The target is an antibiotic biosynthesis monooxygenase from an Acidimicrobiaceae bacterium.

Target sequence: MQLIYFETVRDSHDNDDLHATAVADMRVLAEETDGFVQWRDRDEGLTYWGVVIFENEEAAVRWSTHPDHARIHNLAEGGLYASIRTIAFDSVRDKSYRDGA

Starting nanobody (VHH), numbered sequentially along the chain: QVQLVESGGGLVQPGGRLRLSCAASGFDIKYYRNQWYRQSPGTERELVAAIFSYRDTTDYGDSVKGRFTISRDNAKTTVYLEMNSLKPEDTATYYCSASALFSQYWGRGTQVTVSS

In silico complex, binder last:
């Protein structure tokens, strides 16, 4: 699996609506990407962060290189964010508990 | 799967009041703009009220300003329209909408009829 950590920081609440609607469409795009697994996020006011998980790097690259991904970034990035950070991680171990199996 | 389901429409006398509800499922409404639109037969759909993502800033069509109030409860994933001092001109099908930059979702509508 590949996990992408993402974080955005804004200087003010002036663009809350643009930020929120960009997040909404980015999540829709991820959920529609073949190989999507999970999206988890946290809204801490001016700091928004989370993780998106794909089955593999190929799926994550399909999402990050999608033309609509670039369109959302272009609409959102023109001075909206004081900082943007993303980190990609590959899973080394994947363990789960299954009750009743 | 995204769903928007309106309720609370009906027949009311002029000067009356109604409360419309829009139950949302399949997405987190706080990241969306939410709107109420209305449409009468033979007319274009018109914006009635909007509530913006996060900060709950609102906007209203001129003909309803001061009479209608949009609100939402993010925990219940529900958008409301309080309609007061209803007039025959408010008779229409009322539609709930949720929009992002590109995505837009619509309910099926609820009928409001204001007649003496």
């Amino acid at each position: 699996m590949q996990l992408i950590y993402f974080e955005t920081v804004r200087d003010s609440h002036d663009n809350d609506d643009l930020h929120a609607t960009a997040v909404a469409d980015m999540r829709v795009l991820a959920e529609e990407t073949d190989g999507f697994v999970q999206w988890r996020d946290r809204d801490e006011g001016l700091t928004y962060w989370g993780v998106v998980i794909f089955e593999n790097e190929e799926a994550a690259v399909r999402w990050s290189t999608h033309p609509d991904h670039a369109r959302i970034h272009n609409l959102a990035e023109g001075g909206l964010y004081a900082s943007i950070r993303t980190i990609a991680f590959d899973s080394v171990r994947d363990k789960s508990y299954r009750d009743g199996a | 799967q995204v769903q928007l389901v309106e309720s609370g429409g009906g027949l009311v006398q002029p000067g009356g009041r109604l409360r419309l509800s829009c139950a949302a499922s399949g997405f987190d409404i706080k990241y969306y703009r939410n709107q109420w639109y209305r449409q009468s037969p033979g007319t274009e759909r018109e914006l009635v009220a909007a509530i913006f993502s996060y900060r709950d800033t609102t906007d209203y069509g001129d003909s309803v300003k001061g009479r209608f109030t949009i609100s939402r409860d993010n925990a219940k994933t529900t958008v409301y329209l309080e309609m007061n001092s209803l007039k025959p001109e408010d008779t229409a099908t009322y539609y709930c909408s949720a929009s992002a930059l590109f995505s837009q979702y619509w309910g099926r509508g609820t009928q409001v009829t204001v007649s003496s």

Every complex described here is a computed model, and every binding outcome is a prediction rather than a measurement.

## Variant 1

How does Leu101Ile affect the binder's recognition of the target?

Prediction: Recognition looks essentially the same. In the binder's CDR3 loop, either side chain rests against the target's helical residues Thr21, Ala22 and Leu75, while the backbone hydrogen-bonds to Asp25. These similarly sized hydrophobic residues seem interchangeable here. The starting sequence remains the working design.

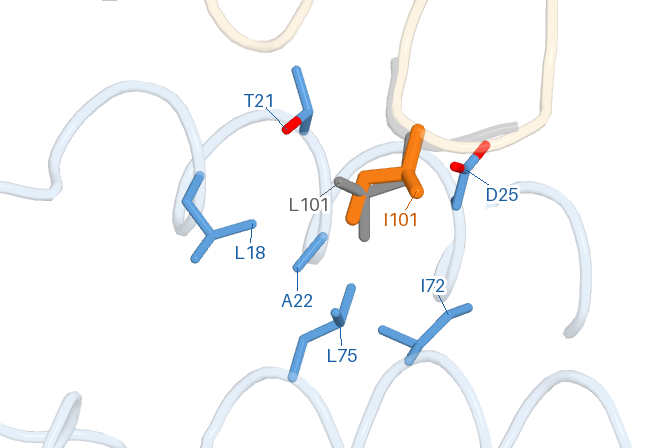
Leu101Ile near the target's Thr21, Ala22, Asp25 and Leu75, with the old side chain gray, the new one orange and target residues blue. Here and below, any dashes link polar atoms that lie close in one sampled model; the text follows the consensus of the predictions, so the two can differ.

## Variant 2

Where does the Phe102Asp variant stand relative to the working design in binding?

Prediction: Far behind, with no reliable binding pose. The CDR3 phenylalanine lies against the target's Asp25, Arg71, Ile72 and Leu75, and its backbone hydrogen-bonds to Asp25. Aspartate probably gives up that nonpolar coverage while bringing negative charge close to Asp25. Phe102 stays.

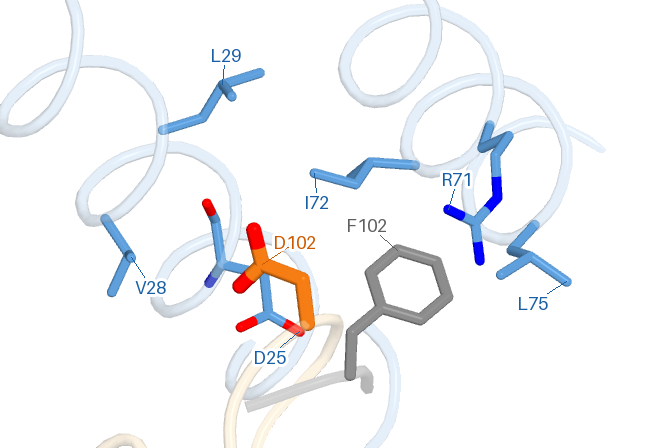
Phe102Asp, overlaid on the earlier pose, near the target's Asp25, Arg71, Ile72 and Leu75.

## Variant 3

Would Ser53Ala hurt how the binder sticks to the target?

Prediction: No, it should help. This CDR2 serine hydrogen-bonds to the target's Asp17 through both backbone and side chain. Alanine keeps the backbone bond and sets its methyl group against Asp17. The hydroxyl may not repay the cost of shedding water, so a small nonpolar contact could serve better. Ala53 joins the working design.

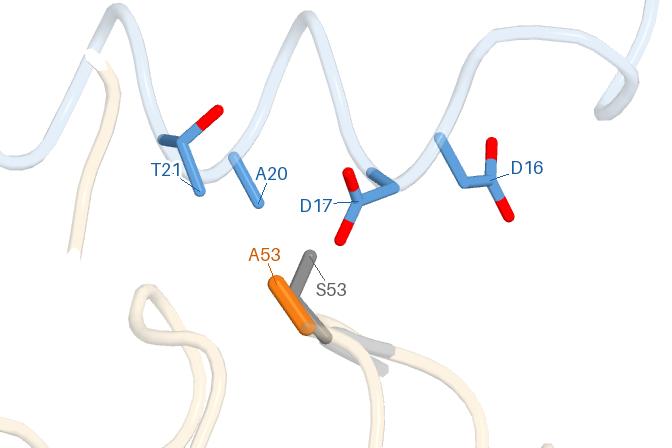
Ser53Ala near the target's Asp16, Asp17, Ala20 and Thr21.

## Variant 4

What does Tyr31Lys do to recognition?

Prediction: Recognition suffers badly, and the complex cannot be modelled with confidence. The CDR1 tyrosine covers a largely nonpolar patch formed by the target's Ala20, Val23 and Tyr48. A slender, charged lysine is probably a poor substitute for a broad ring there. Tyr31 is retained.

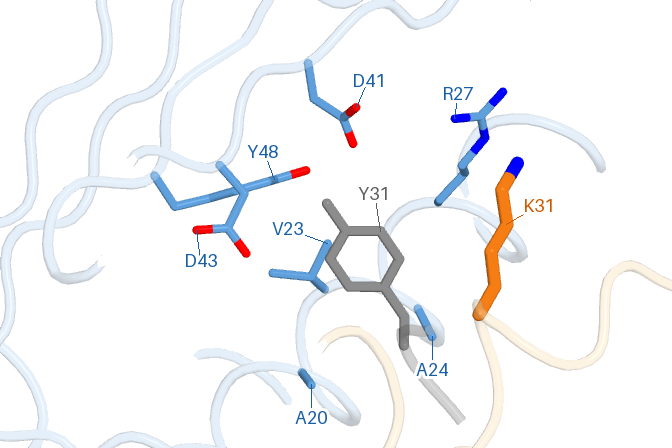
Tyr31Lys near the target's Ala20, Val23, Asp43 and Tyr48.

## Variant 5

How does a variant with Arg33Leu, Phe52Leu and Tyr105Thr compare with the working design in binding?

Prediction: It falls far behind and finds no dependable pose. The binder's Arg33, in CDR1, forms a salt bridge with the target's Asp17 and touches Thr21. Phe52 in CDR2 also meets Asp17, while Tyr105 in CDR3 only grazes the target's Val28. Losing the salt bridge is a plausible cause, but the substitutions cannot be separated. None is kept.

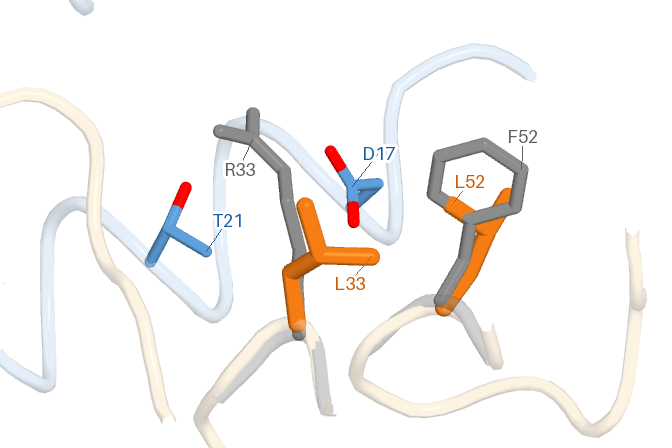
Arg33Leu and Phe52Leu, overlaid on the earlier pose, near the target's Asp17 and Thr21.

## Variant 6

Would Tyr31Trp weaken the binder's hold?

Prediction: No, it should strengthen it. Tryptophan preserves the tyrosine's contacts with the target's Ala20, Val23 and Tyr48 and also reaches Asp43. Together with the lysine result, this suggests that the patch rewards a broad aromatic surface. Trp31 is carried forward.

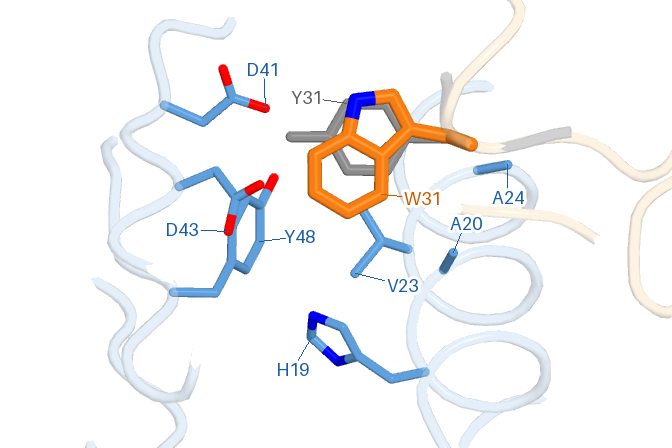
Tyr31Trp near the target's Ala20, Val23, Asp43 and Tyr48.

## Variant 7

How do Phe52Tyr, Tyr54His and Phe102Asn together affect recognition?

Prediction: Recognition drops sharply, leaving no trustworthy pose. The binder's Tyr54, in CDR2, lies along the target's Asp16, Ala20 and Asp43 and hydrogen-bonds to Asp43, which the shorter histidine may not reach. Asparagine at 102 removes the ring covering the target's Ile72 and Leu75, and tyrosine at 52 adds a hydroxyl near its Asp17. Any of these could contribute, and the working design is unchanged.

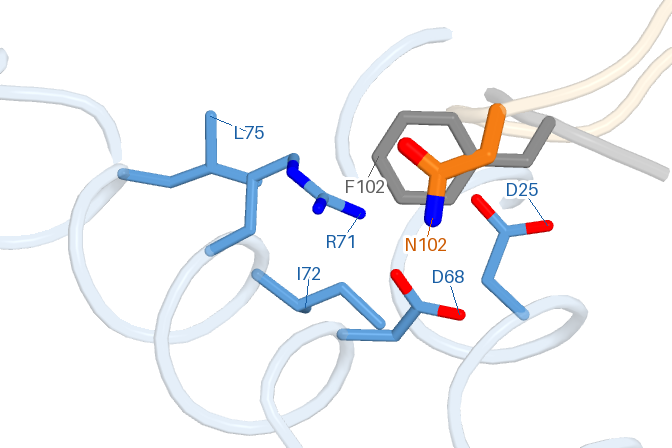
Phe102Asn near the target's Asp25, Arg71, Ile72 and Leu75.

## Variant 8

Where does Trp31Asn with Phe102Asp place the binder against the working design?

Prediction: Far behind in binding, without a convincing pose. Small polar residues replace the ring over the target's Ala20, Val23 and Tyr48 and the ring over its Ile72 and Leu75. Phe102Asp is already very damaging alone, so this result says little about asparagine at 31. Both aromatic residues stay.

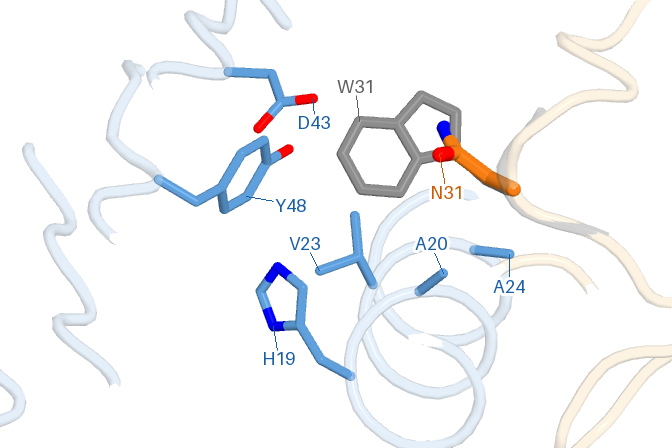
Trp31Asn, overlaid on the earlier pose, near the target's Ala20, Val23, Asp43 and Tyr48.

## Variant 9

Would Phe52Arg, Leu101His and Ser103Tyr hurt binding?

Prediction: Yes, severely, and no credible pose emerges. The binder's Ser103, in CDR3, hydrogen-bonds to the target's Asp25 through backbone and side chain, an arrangement that a bulky tyrosine could disrupt. Histidine puts a polar ring where leucine meets the target's Thr21, Ala22 and Leu75. Arginine at 52 might complement the target's Asp17, but its own effect is hidden in the combination. All three are discarded.

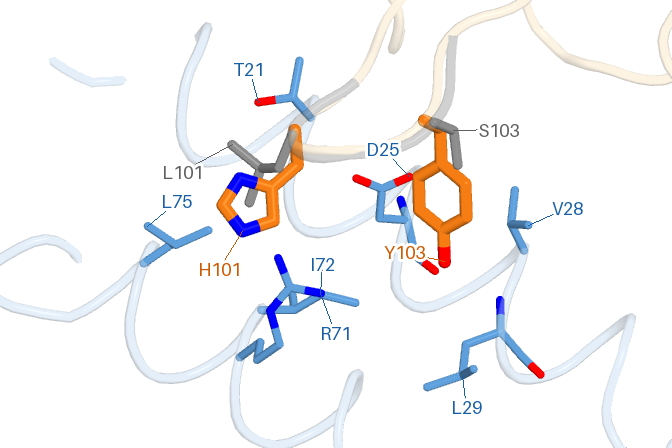
Ser103Tyr and Leu101His, overlaid on the earlier pose, near the target's Thr21, Asp25 and Leu75.

## Variant 10

What happens to recognition with Tyr32Phe, Tyr54Ala and Leu101Phe?

Prediction: It suffers greatly, and the binder's placement becomes uncertain. The binder's Tyr32, in CDR1, touches the target's Ala24, and phenylalanine at least preserves its ring. Alanine at 54 removes both a ring and the hydrogen bond to the target's Asp43, while phenylalanine at 101 may crowd its Thr21 and Ala22. The latter two look more disruptive, though neither is tested alone. The working design stands.

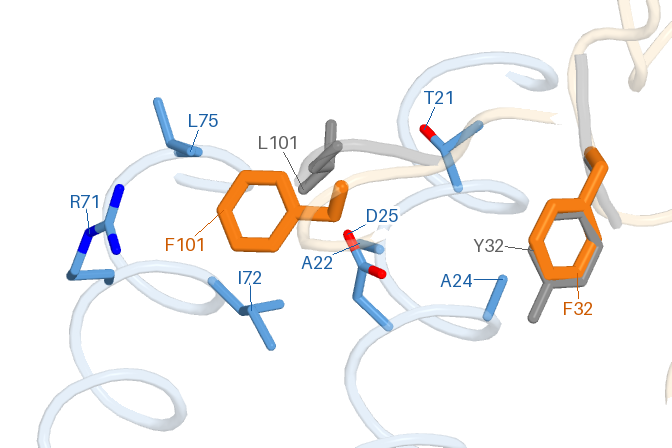
Leu101Phe and Tyr32Phe, overlaid on the earlier pose, near the target's Thr21, Ala22, Ala24 and Leu75.

## Variant 11

Where does a variant with Tyr32Pro, Tyr54Phe and Leu101Arg stand in binding?

Prediction: Far behind the working design, with no reliable pose. Proline removes the ring beside the target's Ala24 and could reshape CDR1. Phenylalanine at 54 lacks the hydroxyl to bond with the target's Asp43, and arginine at 101 brings charge to the mostly nonpolar site by its Ala22 and Leu75. The blame cannot be divided, and none is adopted.

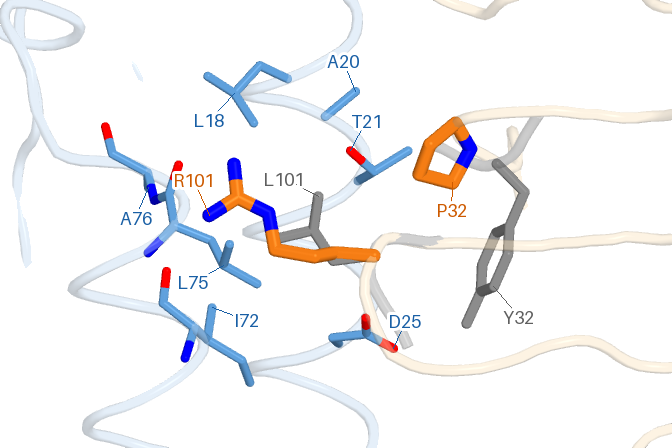
Leu101Arg and Tyr32Pro, overlaid on the earlier pose, near the target's Thr21, Asp25, Ile72 and Leu75.

## Variant 12

Would Leu101Ile, Phe102Arg and Ser103Thr loosen the binder's grip?

Prediction: No, they should tighten it. Arginine at 102 gives up phenylalanine's contacts with the target's Arg71 and Leu75, but stretches along Asp25, Leu29, Asp68 and Ile72 and forms salt bridges with Glu32 and Asp68. Isoleucine at 101 still meets the target's Thr21 and Ala22, though no longer Leu75. Threonine at 103 keeps serine's hydrogen bonds, and all three backbones still bond to the target's Asp25.

The new salt bridges are an appealing explanation, although arginine is not tested alone. Position 102 appears to accept charge when it is positive and carried on a long side chain. All three substitutions enter the working design.

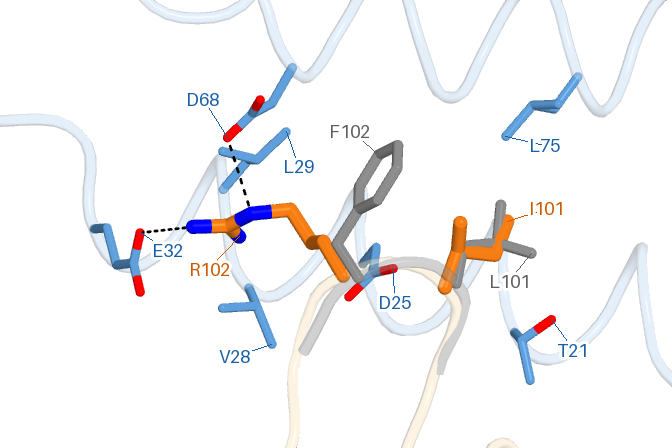
Phe102Arg and Leu101Ile near the target's Thr21, Asp25, Leu29, Glu32 and Asp68.

## Variant 13

How does Arg55Ser affect recognition?

Prediction: Recognition is about the same. The CDR2 arginine forms a salt bridge with the target's Asp16, whereas serine makes no lasting contact. Elsewhere, the binder's Arg102 loses touch with the target's Ile72. Neither loss seems costly, perhaps because an exposed salt bridge gains little over contact with water. With no improvement, Arg55 stays.

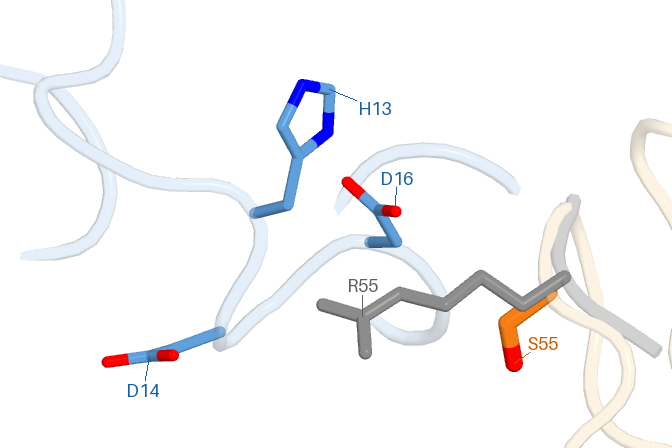
Arg55Ser near the target's His13, Asp14 and Asp16.

## Variant 14

Where does Thr103Glu leave binding relative to the working design?

Prediction: Far behind, with no dependable pose. Threonine hydrogen-bonds to the target's Asp25 through both backbone and hydroxyl. Glutamate replaces that hydroxyl donor with a longer, negative side chain that Asp25 probably repels. Thr103 is retained.

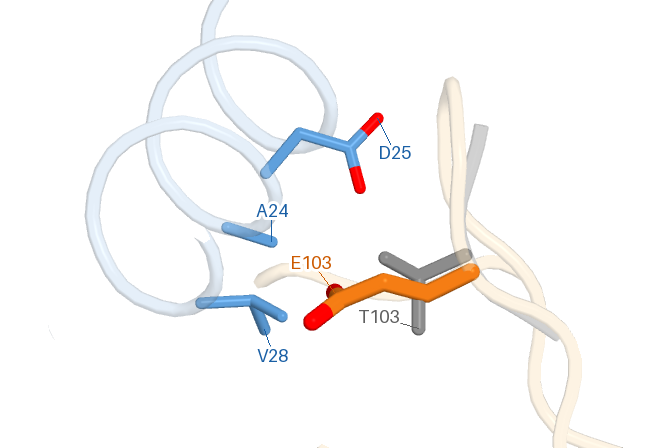
Thr103Glu, overlaid on the earlier pose, near the target's Ala24, Asp25 and Val28.

## Variant 15

Would Ala100Thr, Arg102Phe and Thr103Ser hurt binding?

Prediction: Yes, greatly, and the pose becomes unreliable. Phenylalanine at 102 forfeits the salt bridges to the target's Glu32 and Asp68, yet it and serine at 103 both sit well in earlier designs. Suspicion therefore falls on position 100 in CDR3, where alanine touches the target's Thr21 and a branched threonine may not fit. That remains an inference, and the working design is unchanged.

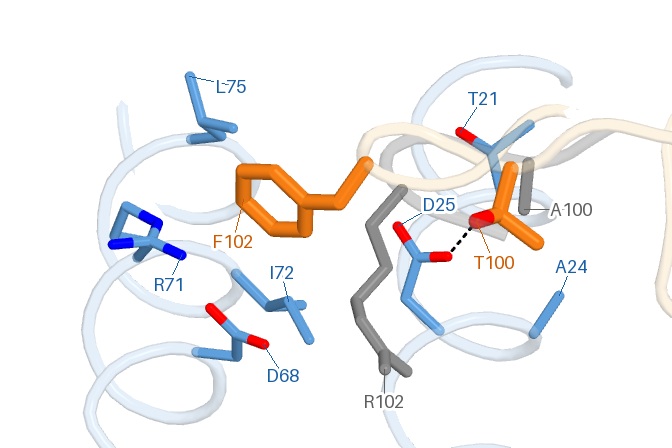
Arg102Phe and Ala100Thr near the target's Thr21, Asp25, Asp68 and Ile72.

## Variant 16

What is the effect of Phe52Ser and Asp56Gly on recognition?

Prediction: Recognition improves. Serine at 52 touches the target's Asp17, as phenylalanine does, and neither aspartate nor glycine at 56 makes a steady contact, so the contacts do not explain the gain. Less bulk, less negative charge near an acidic surface or a more relaxed CDR2 loop might contribute. Both substitutions are carried forward.

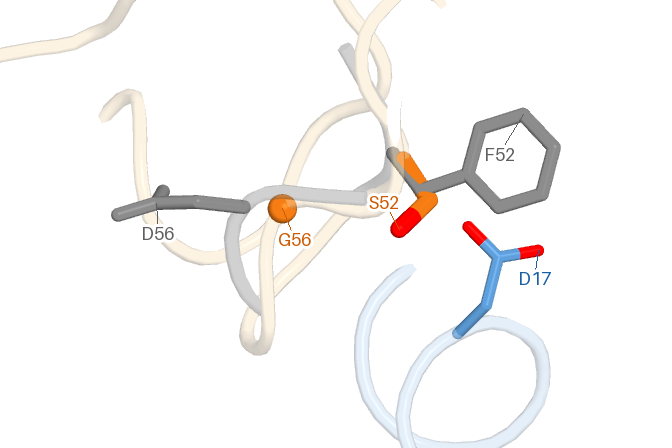
Phe52Ser and Asp56Gly, shown with the target's Asp17.

## Variant 17

How does a variant with Ala53Asp, Arg102Gly and Thr103Lys compare in binding?

Prediction: It lands far behind the working design and has no convincing pose. Aspartate at 53 would face the like charge of the target's Asp17. Glycine at 102 removes arginine's unfavorable approach to the target's Arg71, but also its salt bridges to Glu32 and Asp68. Lysine at 103 complements the target's Asp25 in charge, yet may be too long to reproduce threonine's hydrogen bond. Their separate effects are unknown, and none is kept.

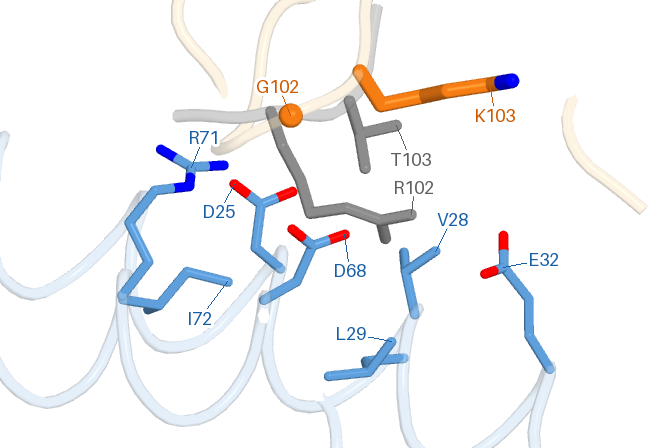
Arg102Gly and Thr103Lys, overlaid on the earlier pose, near the target's Asp25, Glu32, Asp68 and Arg71.

## Variant 18

Would Arg33Pro, Ser52Asp and Ala53Ile hurt the binder's hold?

Prediction: Yes, badly, with no trustworthy pose remaining. All three positions touch the target's Asp17. Proline removes the salt bridge, aspartate adds a like charge, and isoleucine may crowd the backbone hydrogen bond at 53. Any or all could be responsible, and the working design stays as it is.

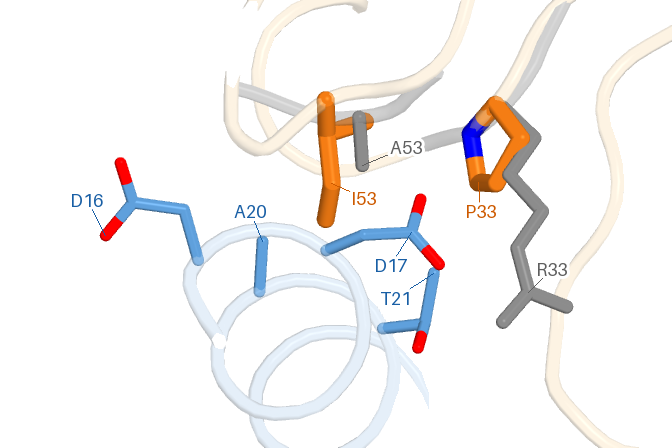
Ala53Ile and Arg33Pro, overlaid on the earlier pose, near the target's Asp16, Asp17, Ala20 and Thr21.

## What the target favors

The best design overall is variant 16, which carries Tyr31Trp, Phe52Ser, Ser53Ala, Asp56Gly, Leu101Ile, Phe102Arg and Ser103Thr. Its interface is modelled with confidence, and it is predicted to bind far better than the start.

Final sequence: QVQLVESGGGLVQPGGRLRLSCAASGFDIKWYRNQWYRQSPGTERELVAAISAYRGTTDYGDSVKGRFTISRDNAKTTVYLEMNSLKPEDTATYYCSASAIRTQYWGRGTQVTVSS

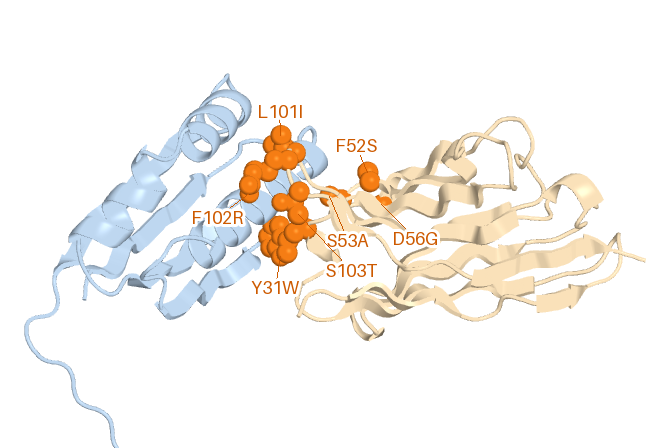
The whole final complex, with the target pale blue, the binder pale orange and the side chains that differ from the start as orange spheres.

The predictions favor a binder that covers nonpolar patches while complementing the acidic residues around them. Binder position 31 prefers a large aromatic, tryptophan over tyrosine, against the target's Ala20, Val23 and Tyr48. Around the target's Asp17, the favored arrangement is arginine at 33 with small residues at 52 and 53. The binder's Lys30 and Tyr54 engage the target's Asp43 and its Tyr32 meets Ala24, though none is tested alone. The salt bridge from the binder's Arg55 appears dispensable.

In CDR3, the backbone of positions 101 to 103 anchors on the target's Asp25. The models favor alanine at 100, leucine or isoleucine at 101, and a small hydroxyl side chain at 103. At 102, phenylalanine is workable, but the best design uses arginine to reach the target's Glu32 and Asp68.

The clearest things to avoid are lysine at 31 and acidic side chains at 102 or 103. On weaker evidence from combined substitutions, the predictions also discourage losing Arg33 or Tyr54, placing negative charge at 52 or 53, and adding bulk at 53, 100, 101 or 103.